Antibody Fv variants against a bacterial winged helix-turn-helix domain

The binder covers a largely helical face of a bacterial winged helix-turn-helix domain-containing protein, where charged side chains mix with aromatic ones. All structures and effects on binding here are computed estimates, and none has been measured.

Target sequence: MINAIGETAGKVWHFLDEAGEANLNQIKKGVEADPNLILQAIGWLAREDKLVIEKKGRFVTYALKK

Starting Fv: VH: EVQLVESGGGLVQPGGSLRLSCAASGFTVGYYGTHWVRQAPGKGLEWVASISRYGTKTYYADSVKGRFTISADTSKNTAYLQMNSLRAEDTAVYYCARLKNGAFAYWGQGTLVTVSS VL: DIQMTQSPSSLSASVGDRVTITCRASQRDDDDNLLAWYQQKPGKAPKLLIYSASSLQSGVPSRFSGSRSGTDFTLTISSLQPEDFATYYCQQLDPLLRATFGQGTKVEIK

A model of the two together, with the target as the first chain:
Amino acid sequence: MINAIGETAGKVWHFLDEAGEANLNQIKKGVEADPNLILQAIGWLAREDKLVIEKKGRFVTYALKK
Amino acid sequence: EVQLVESGGGLVQPGGSLRLSCAASGFTVGYYGTHWVRQAPGKGLEWVASISRYGTKTYYADSVKGRFTISADTSKNTAYLQMNSLRAEDTAVYYCARLKNGAFAYWGQGTLVTVSS
Amino acid sequence: DIQMTQSPSSLSASVGDRVTITCRASQRDDDDNLLAWYQQKPGKAPKLLIYSASSLQSGVPSRFSGSRSGTDFTLTISSLQPEDFATYYCQQLDPLLRATFGQGTKVEIK
């Protein structure tokens, strides 16, 4: 469980590094993992203070902190 | 330091085939997808194809669908563009590139493909 | 589908001039599309100048800047230098990370 979440967090991190920023639907399409693990991985990264999470227009967007 | 090096360009007749390679080297081996961008002589940049870092998602411009196939060998940190049924309008310099922050921060030097009788 | 209109297609300017190049994206419901600007010199690969519409890439001189007003994106060179003689492209990604480039602007020093 924790290993799968950590692996998926790495995948989400690298996707955001390529994309710059993305909404949740884009992350789900771009990350090759189970959708539930993707949500858990986003929570993991957010708890580690590695994300900028903003409402931009109609969508919540995610980006890596620099 | 990340480097991208294209190879496999050359002269080919219409209807022929050619395989391009994009070898990546540096710290981030195997963590990023590969994009091919081409530029016909005297013309602008055109995105051609991309493959995700795990090789499970591929995307193509309409102009090359059904003729070009992108693939990757992550153990060699190399992506390939198999180009079949080549046409004169495919004549271009072909670059491989990698995204960072939504932009192509990394480019190879380009490899020239000439499709001519 | 994203359409990019880049203008002008070419311009001539003197060293020290302020140069402005514009890309207009087609109007869509999507919020903030990522837009990048590139410089390309003859025989060379493109070089990233600006990402995320206004963020300056590391190593790029501060005379380059990017801005946005609605669907209009602008690259500005505040004081043109001889080494800025090049062709400039804008670029956007769609949600599937597929790129679209503007047609380019050739900047000639006169």

HC and LC mark the binder's heavy and light chains, numbered sequentially along each. At the start, the HC loops lie over target Lys11, His14, Asp17, Glu18 and Glu32, with the LC loops alongside.

The first variant is LC Leu97Val, at a CDR-L3 leucine that rests against target Phe15 and Ala19. Set against the starting design, its predicted binding is indistinguishable, and leucine stays. Valine makes no steady contact, which suggests that this hydrophobic contact contributes little.

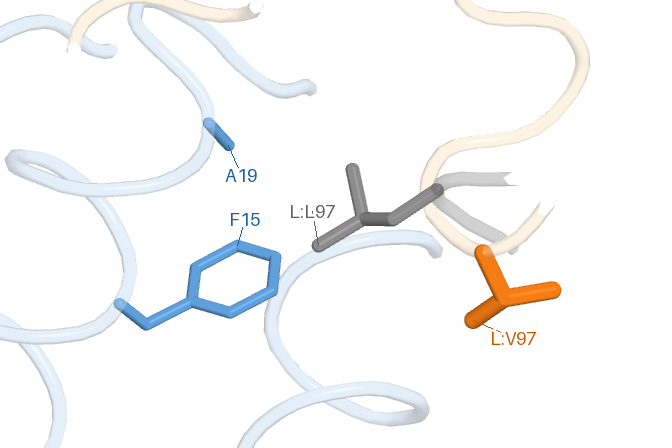
LC Leu97Val beside target Phe15 and Ala19, with the old side chain gray, the new one orange and target residues blue. These views use one predicted model apiece and draw its polar contacts as dashes; a bond that most other predictions lack is treated as absent in the text.

In HC Gly102Asn + LC Asp29Leu, the CDR-H3 glycine hydrogen-bonds backbone to backbone with target Glu18 and Ala19, while the CDR-L1 aspartate has no steady contact. With these mutations the Fv becomes a tighter predicted binder and the best design so far. HC Asn102 keeps the Glu18 bond and lies against Ala19, and LC Leu29 remains off the target. The pose shifts: HC Arg53 gains contacts with target Glu18 and Gly30, and HC Tyr54 bonds to His14, while HC Lys57 and Asn101 lose bonds to Lys29 and Asp17. The reseating may explain the gain, but neither mutation is tested alone.

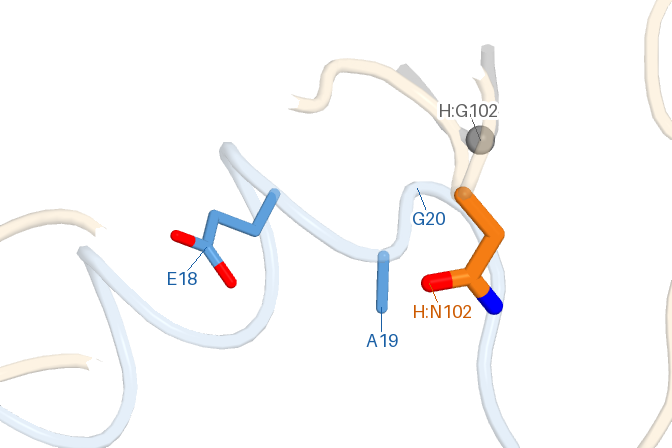
HC Gly102Asn with target Glu18, Ala19 and Gly20.

HC Arg98Tyr + HC Asn101Thr changes CDR-H3, where the arginine grazes target Asp17 and the asparagine's backbone bonds to that of Glu18. The pair should make binding far weaker and is dropped. No reliable pose emerges, so the cause is uncertain, though either residue might help shape the loop.

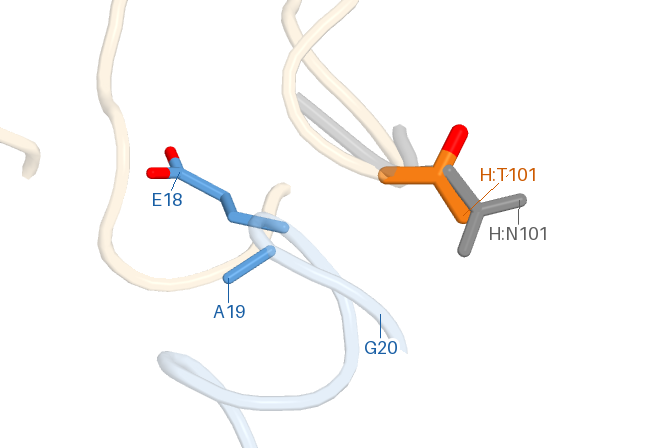
HC Asn101Thr with target Glu18, Ala19 and Gly20.

HC Tyr31Trp + HC Arg53Lys replaces a CDR-H1 tyrosine resting on target His14 and a CDR-H2 arginine that lies along His14 and Phe15, salt-bridges Glu18 and bonds to the Gly30 backbone. Against the best design so far, predicted binding is far inferior, and the variant is discarded. It cannot be placed with confidence. Lysine keeps the charge but lacks arginine's flat, branched hydrogen-bonding group, and tryptophan may simply be too bulky.

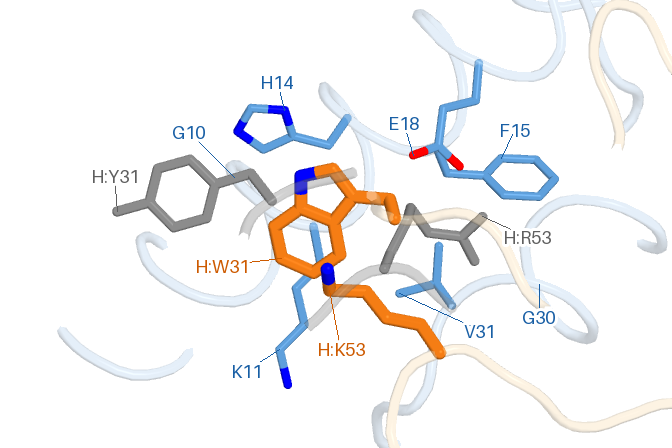
HC Arg53Lys and HC Tyr31Trp near target Lys11, His14, Phe15, Glu18 and Gly30.

In HC Gly33Lys + HC Asn102Met, both original residues bond to target Glu18 through their backbones, and the asparagine also touches Ala19. The Fv becomes a weaker predicted binder, so neither mutation is kept. Those contacts survive and HC Lys33 leans on Glu18 without a salt bridge, while HC Arg53 loses His14. Long side chains may crowd this spot, though the contacts give no clear explanation.

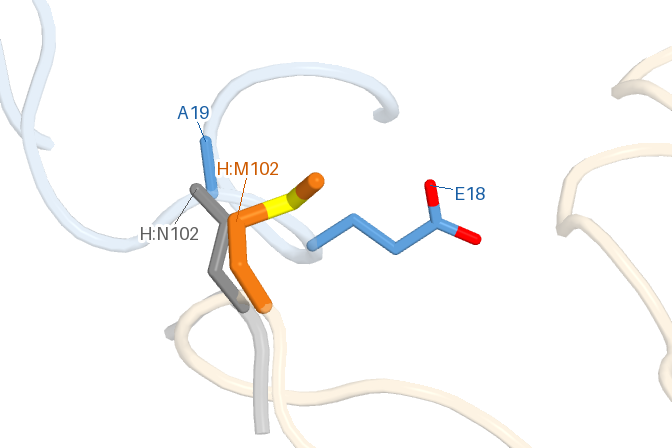
HC Asn102Met with target Glu18 and Ala19.

HC Tyr54Gly + HC Leu99Gln exchanges a tyrosine that covers target Lys11 and bonds to His14, and a leucine that sits against Glu18. This is expected to weaken binding greatly and is set aside. There is no dependable pose to inspect, but losing the ring and the leucine's nonpolar surface plausibly leaves the helix poorly covered.

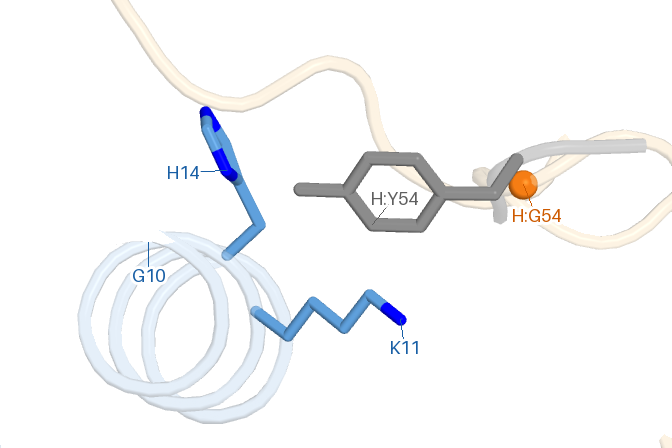
HC Tyr54Gly with target Gly10, Lys11 and His14.

HC Gly55Leu alters a CDR-H2 glycine with no lasting target contact. Its computed binding is superior, making it the best design so far. Leucine also stays clear of the target, and HC Arg53 loses its contact with His14, so contacts do not explain the gain. Leucine may restrict the loop's flexibility.

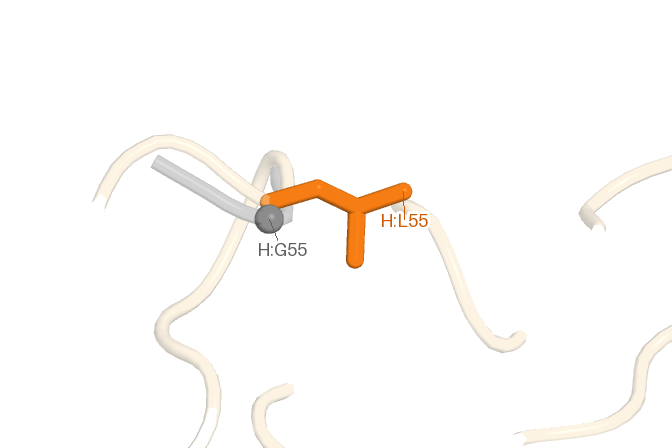
HC Gly55Leu, with no target residue near enough to be drawn.

LC Asp31Glu + LC Leu34Ser changes CDR-L1, where the aspartate bonds to target Gln26 and the leucine now has no steady partner. The Fv becomes a tighter predicted binder, and both mutations are carried forward. LC Glu31 reaches target Asn23 and bonds to Gln26 through its backbone, while neighboring LC Asp32 gains a bond to Gln26 and a salt bridge with Lys29. LC Ser34 makes no steady contact. The longer acid, the smaller serine or both may let the loop settle against this polar patch.

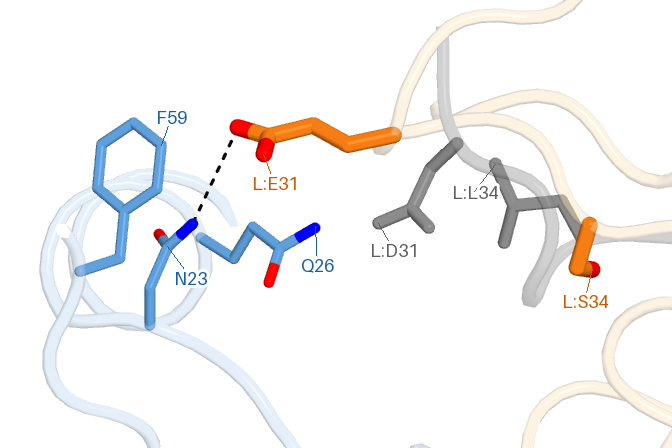
LC Asp31Glu and LC Leu34Ser with target Asn23, Gln26 and Phe59.

HC Tyr32Leu + HC Arg53Thr replaces a tyrosine that lies against target His14 and Asp17, hydrogen-bonding to the latter, and the arginine spanning Phe15, Glu18 and Gly30. Binding should be much weaker, and the pair is dropped. The pose moves, HC Leu32 lands on target Phe15, Glu18 and Ala19, and HC Thr53 holds nothing steadily. HC Tyr54 and Lys57 also lose their partners. The new nonpolar contacts apparently cannot replace the polar network.

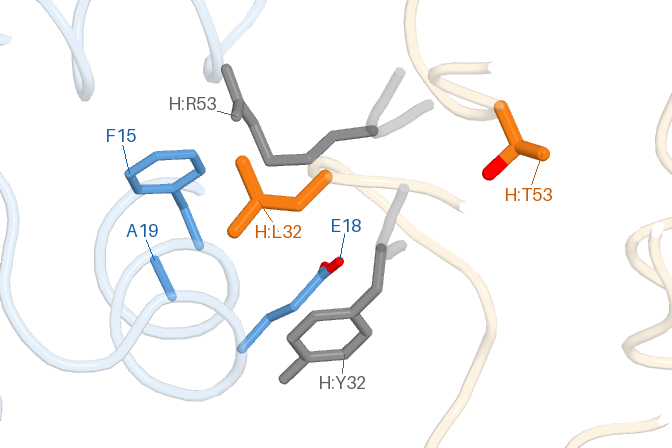
HC Tyr32Leu and HC Arg53Thr with target Phe15, Glu18 and Ala19.

In HC Asn102Phe + LC Asp32Ala, the asparagine holds the target Glu18 backbone and touches Ala19, while the aspartate engages Gln26 and Lys29. Modelled binding is far inferior to the best design so far, which stands. HC Phe102 meets target Phe15 and Ala19 but gives up the backbone bond, LC Ala32 only brushes Lys29, and LC Glu31 loses Asn23. Polar losses on either chain could be responsible.

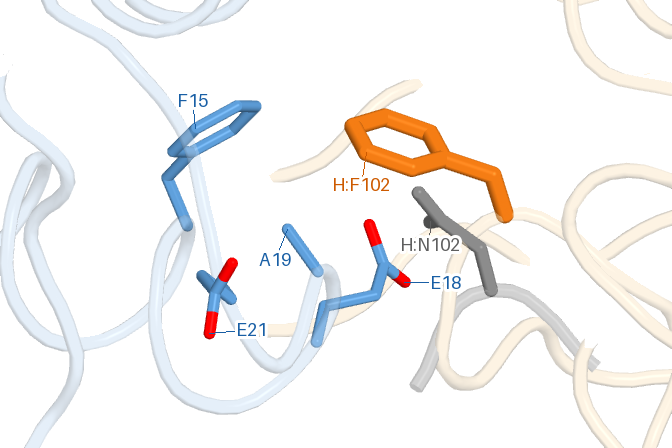
HC Asn102Phe with target Phe15, Glu18, Ala19 and Glu21.

LC Pro95Ile changes a CDR-L3 proline that by now has no steady target contact. The Fv becomes neither a tighter nor a weaker predicted binder, and proline stays. Isoleucine reaches target Lys29, but LC Asp32 loses its bond to Gln26, so the effects may cancel.

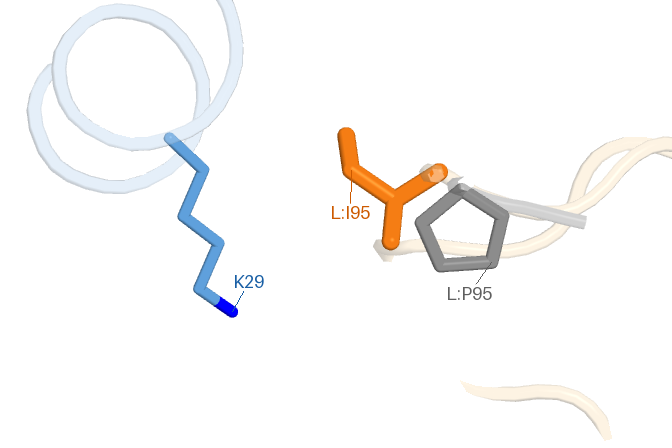
LC Pro95Ile with target Lys29.

HC Tyr32His + LC Glu31Asp replaces the tyrosine on target His14 and Asp17 and the glutamate bonded to Asn23 and Gln26. This should weaken binding and is not kept. HC His32 preserves the Asp17 bond without the tyrosine's packing, and LC Asp31 scarcely reaches Gln26. Both replacements are probably too short, though their effects cannot be separated.

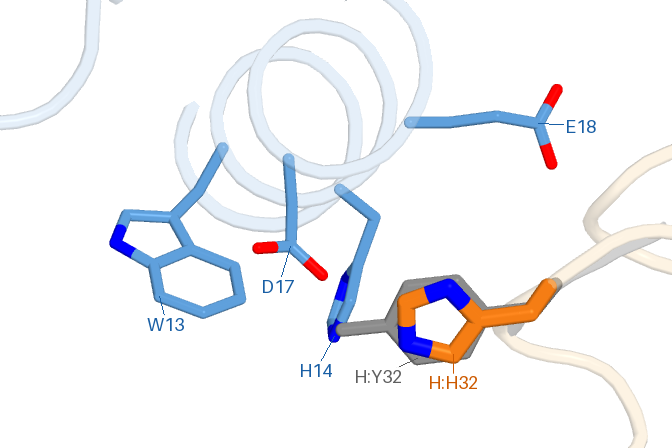
HC Tyr32His with target Trp13, His14, Asp17 and Glu18.

HC Gly33Ser changes the CDR-H1 glycine whose backbone bonds to target Glu18. Predicted binding is superior, and this becomes the best design so far. Serine keeps that bond and adds one from its hydroxyl to Glu18, while HC Lys100 gains a bond to the Asp17 backbone. A small donor seems to suit a space where the earlier lysine may have been too long.

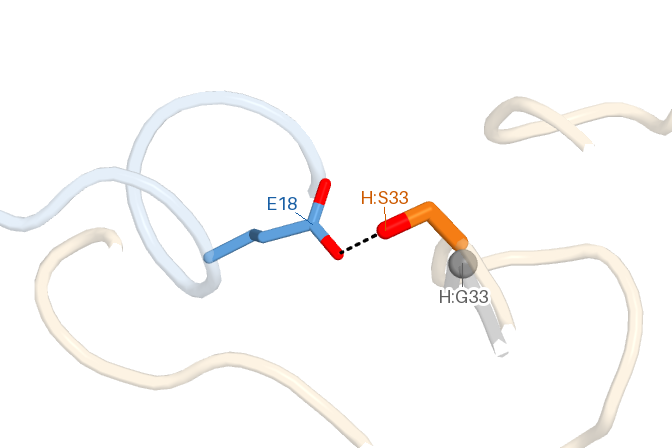
HC Gly33Ser with target Glu18.

HC Tyr54Lys + HC Lys100Tyr replaces the tyrosine contacting target Gly10, Lys11 and His14 and the lysine salt-bridged to Asp17. The Fv becomes a far weaker predicted binder, and the variant is discarded. HC Lys54 pairs with target Glu32 but sits near the like charge of Lys11. HC Tyr100 merely rests on Asp17, whose salt bridge passes to HC Arg98, and LC Asp32 loses its bridge to Lys29. Poorer charge matching and the lost ring at HC 54 are plausible causes.

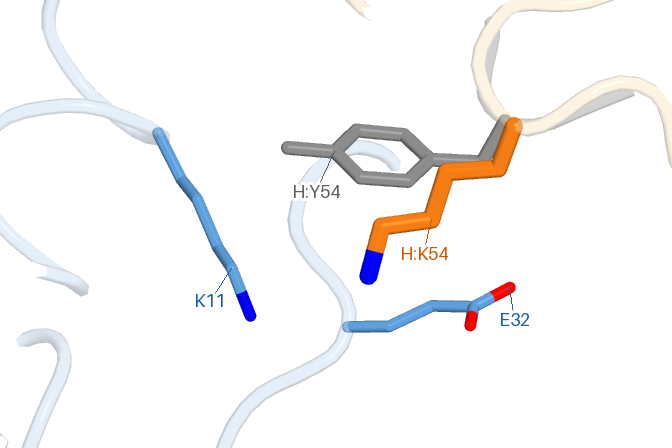
HC Tyr54Lys with target Lys11 and Glu32.

HC Lys57Arg changes a CDR-H2 lysine salt-bridged to target Glu32. It should leave binding about the same, and lysine stays. Arginine forms the same bridge, suggesting that either positive group serves.

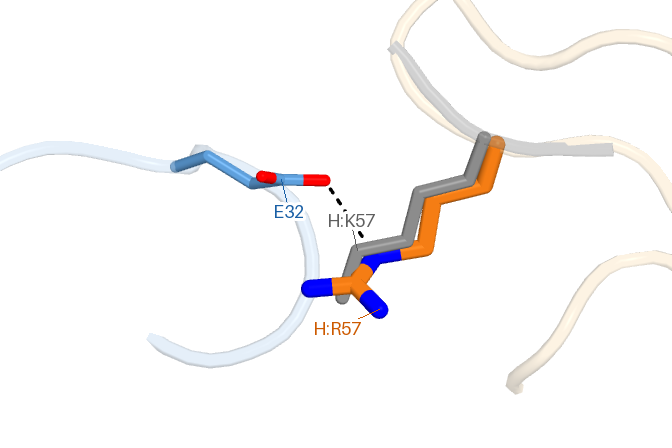
HC Lys57Arg with target Glu32.

The best design overall carries HC Gly33Ser + HC Gly55Leu + HC Gly102Asn + LC Asp29Leu + LC Asp31Glu + LC Leu34Ser. It has a confidently modelled interface and is predicted to bind far better than the start.

Final Fv: VH: EVQLVESGGGLVQPGGSLRLSCAASGFTVGYYSTHWVRQAPGKGLEWVASISRYLTKTYYADSVKGRFTISADTSKNTAYLQMNSLRAEDTAVYYCARLKNNAFAYWGQGTLVTVSS VL: DIQMTQSPSSLSASVGDRVTITCRASQRLDEDNSLAWYQQKPGKAPKLLIYSASSLQSGVPSRFSGSRSGTDFTLTISSLQPEDFATYYCQQLDPLLRATFGQGTKVEIK

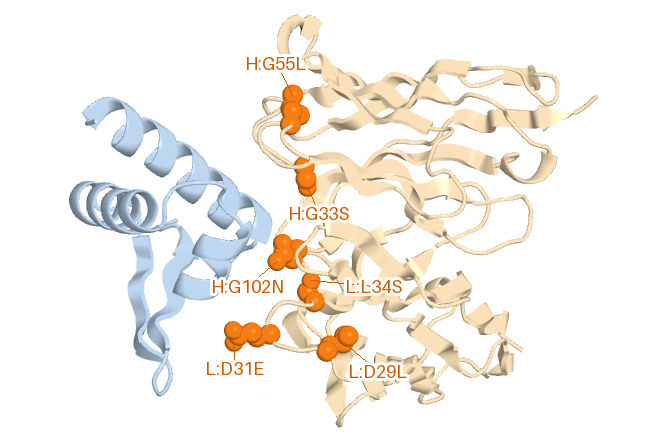
The final complex, with the target pale blue, the binder pale orange and side chains that differ from the start as orange spheres.

The predictions favor a binder centered on target Glu18, with a small hydroxyl at HC 33, arginine at HC 53, leucine at HC 99 and backbone bonds from HC Asn101 and Asn102. Tyrosines at HC 31, 32 and 54 cover the helix around target His14. Positive charges at HC 100 and 57 meet target Asp17 and Glu32, while acids at LC 31 and 32 face Gln26 and Lys29. Leucine is favored over glycine at HC 55 despite making no steady contact, and the substitutions tried at LC 95 and 97 matter little.

The predictions argue against long or bulky side chains at HC 33 and 102, replacing HC Arg53, shrinking the tyrosines, shortening the LC acids and placing positive charge beside target Lys11. These cautions all come from paired mutations, so the share of each position remains uncertain.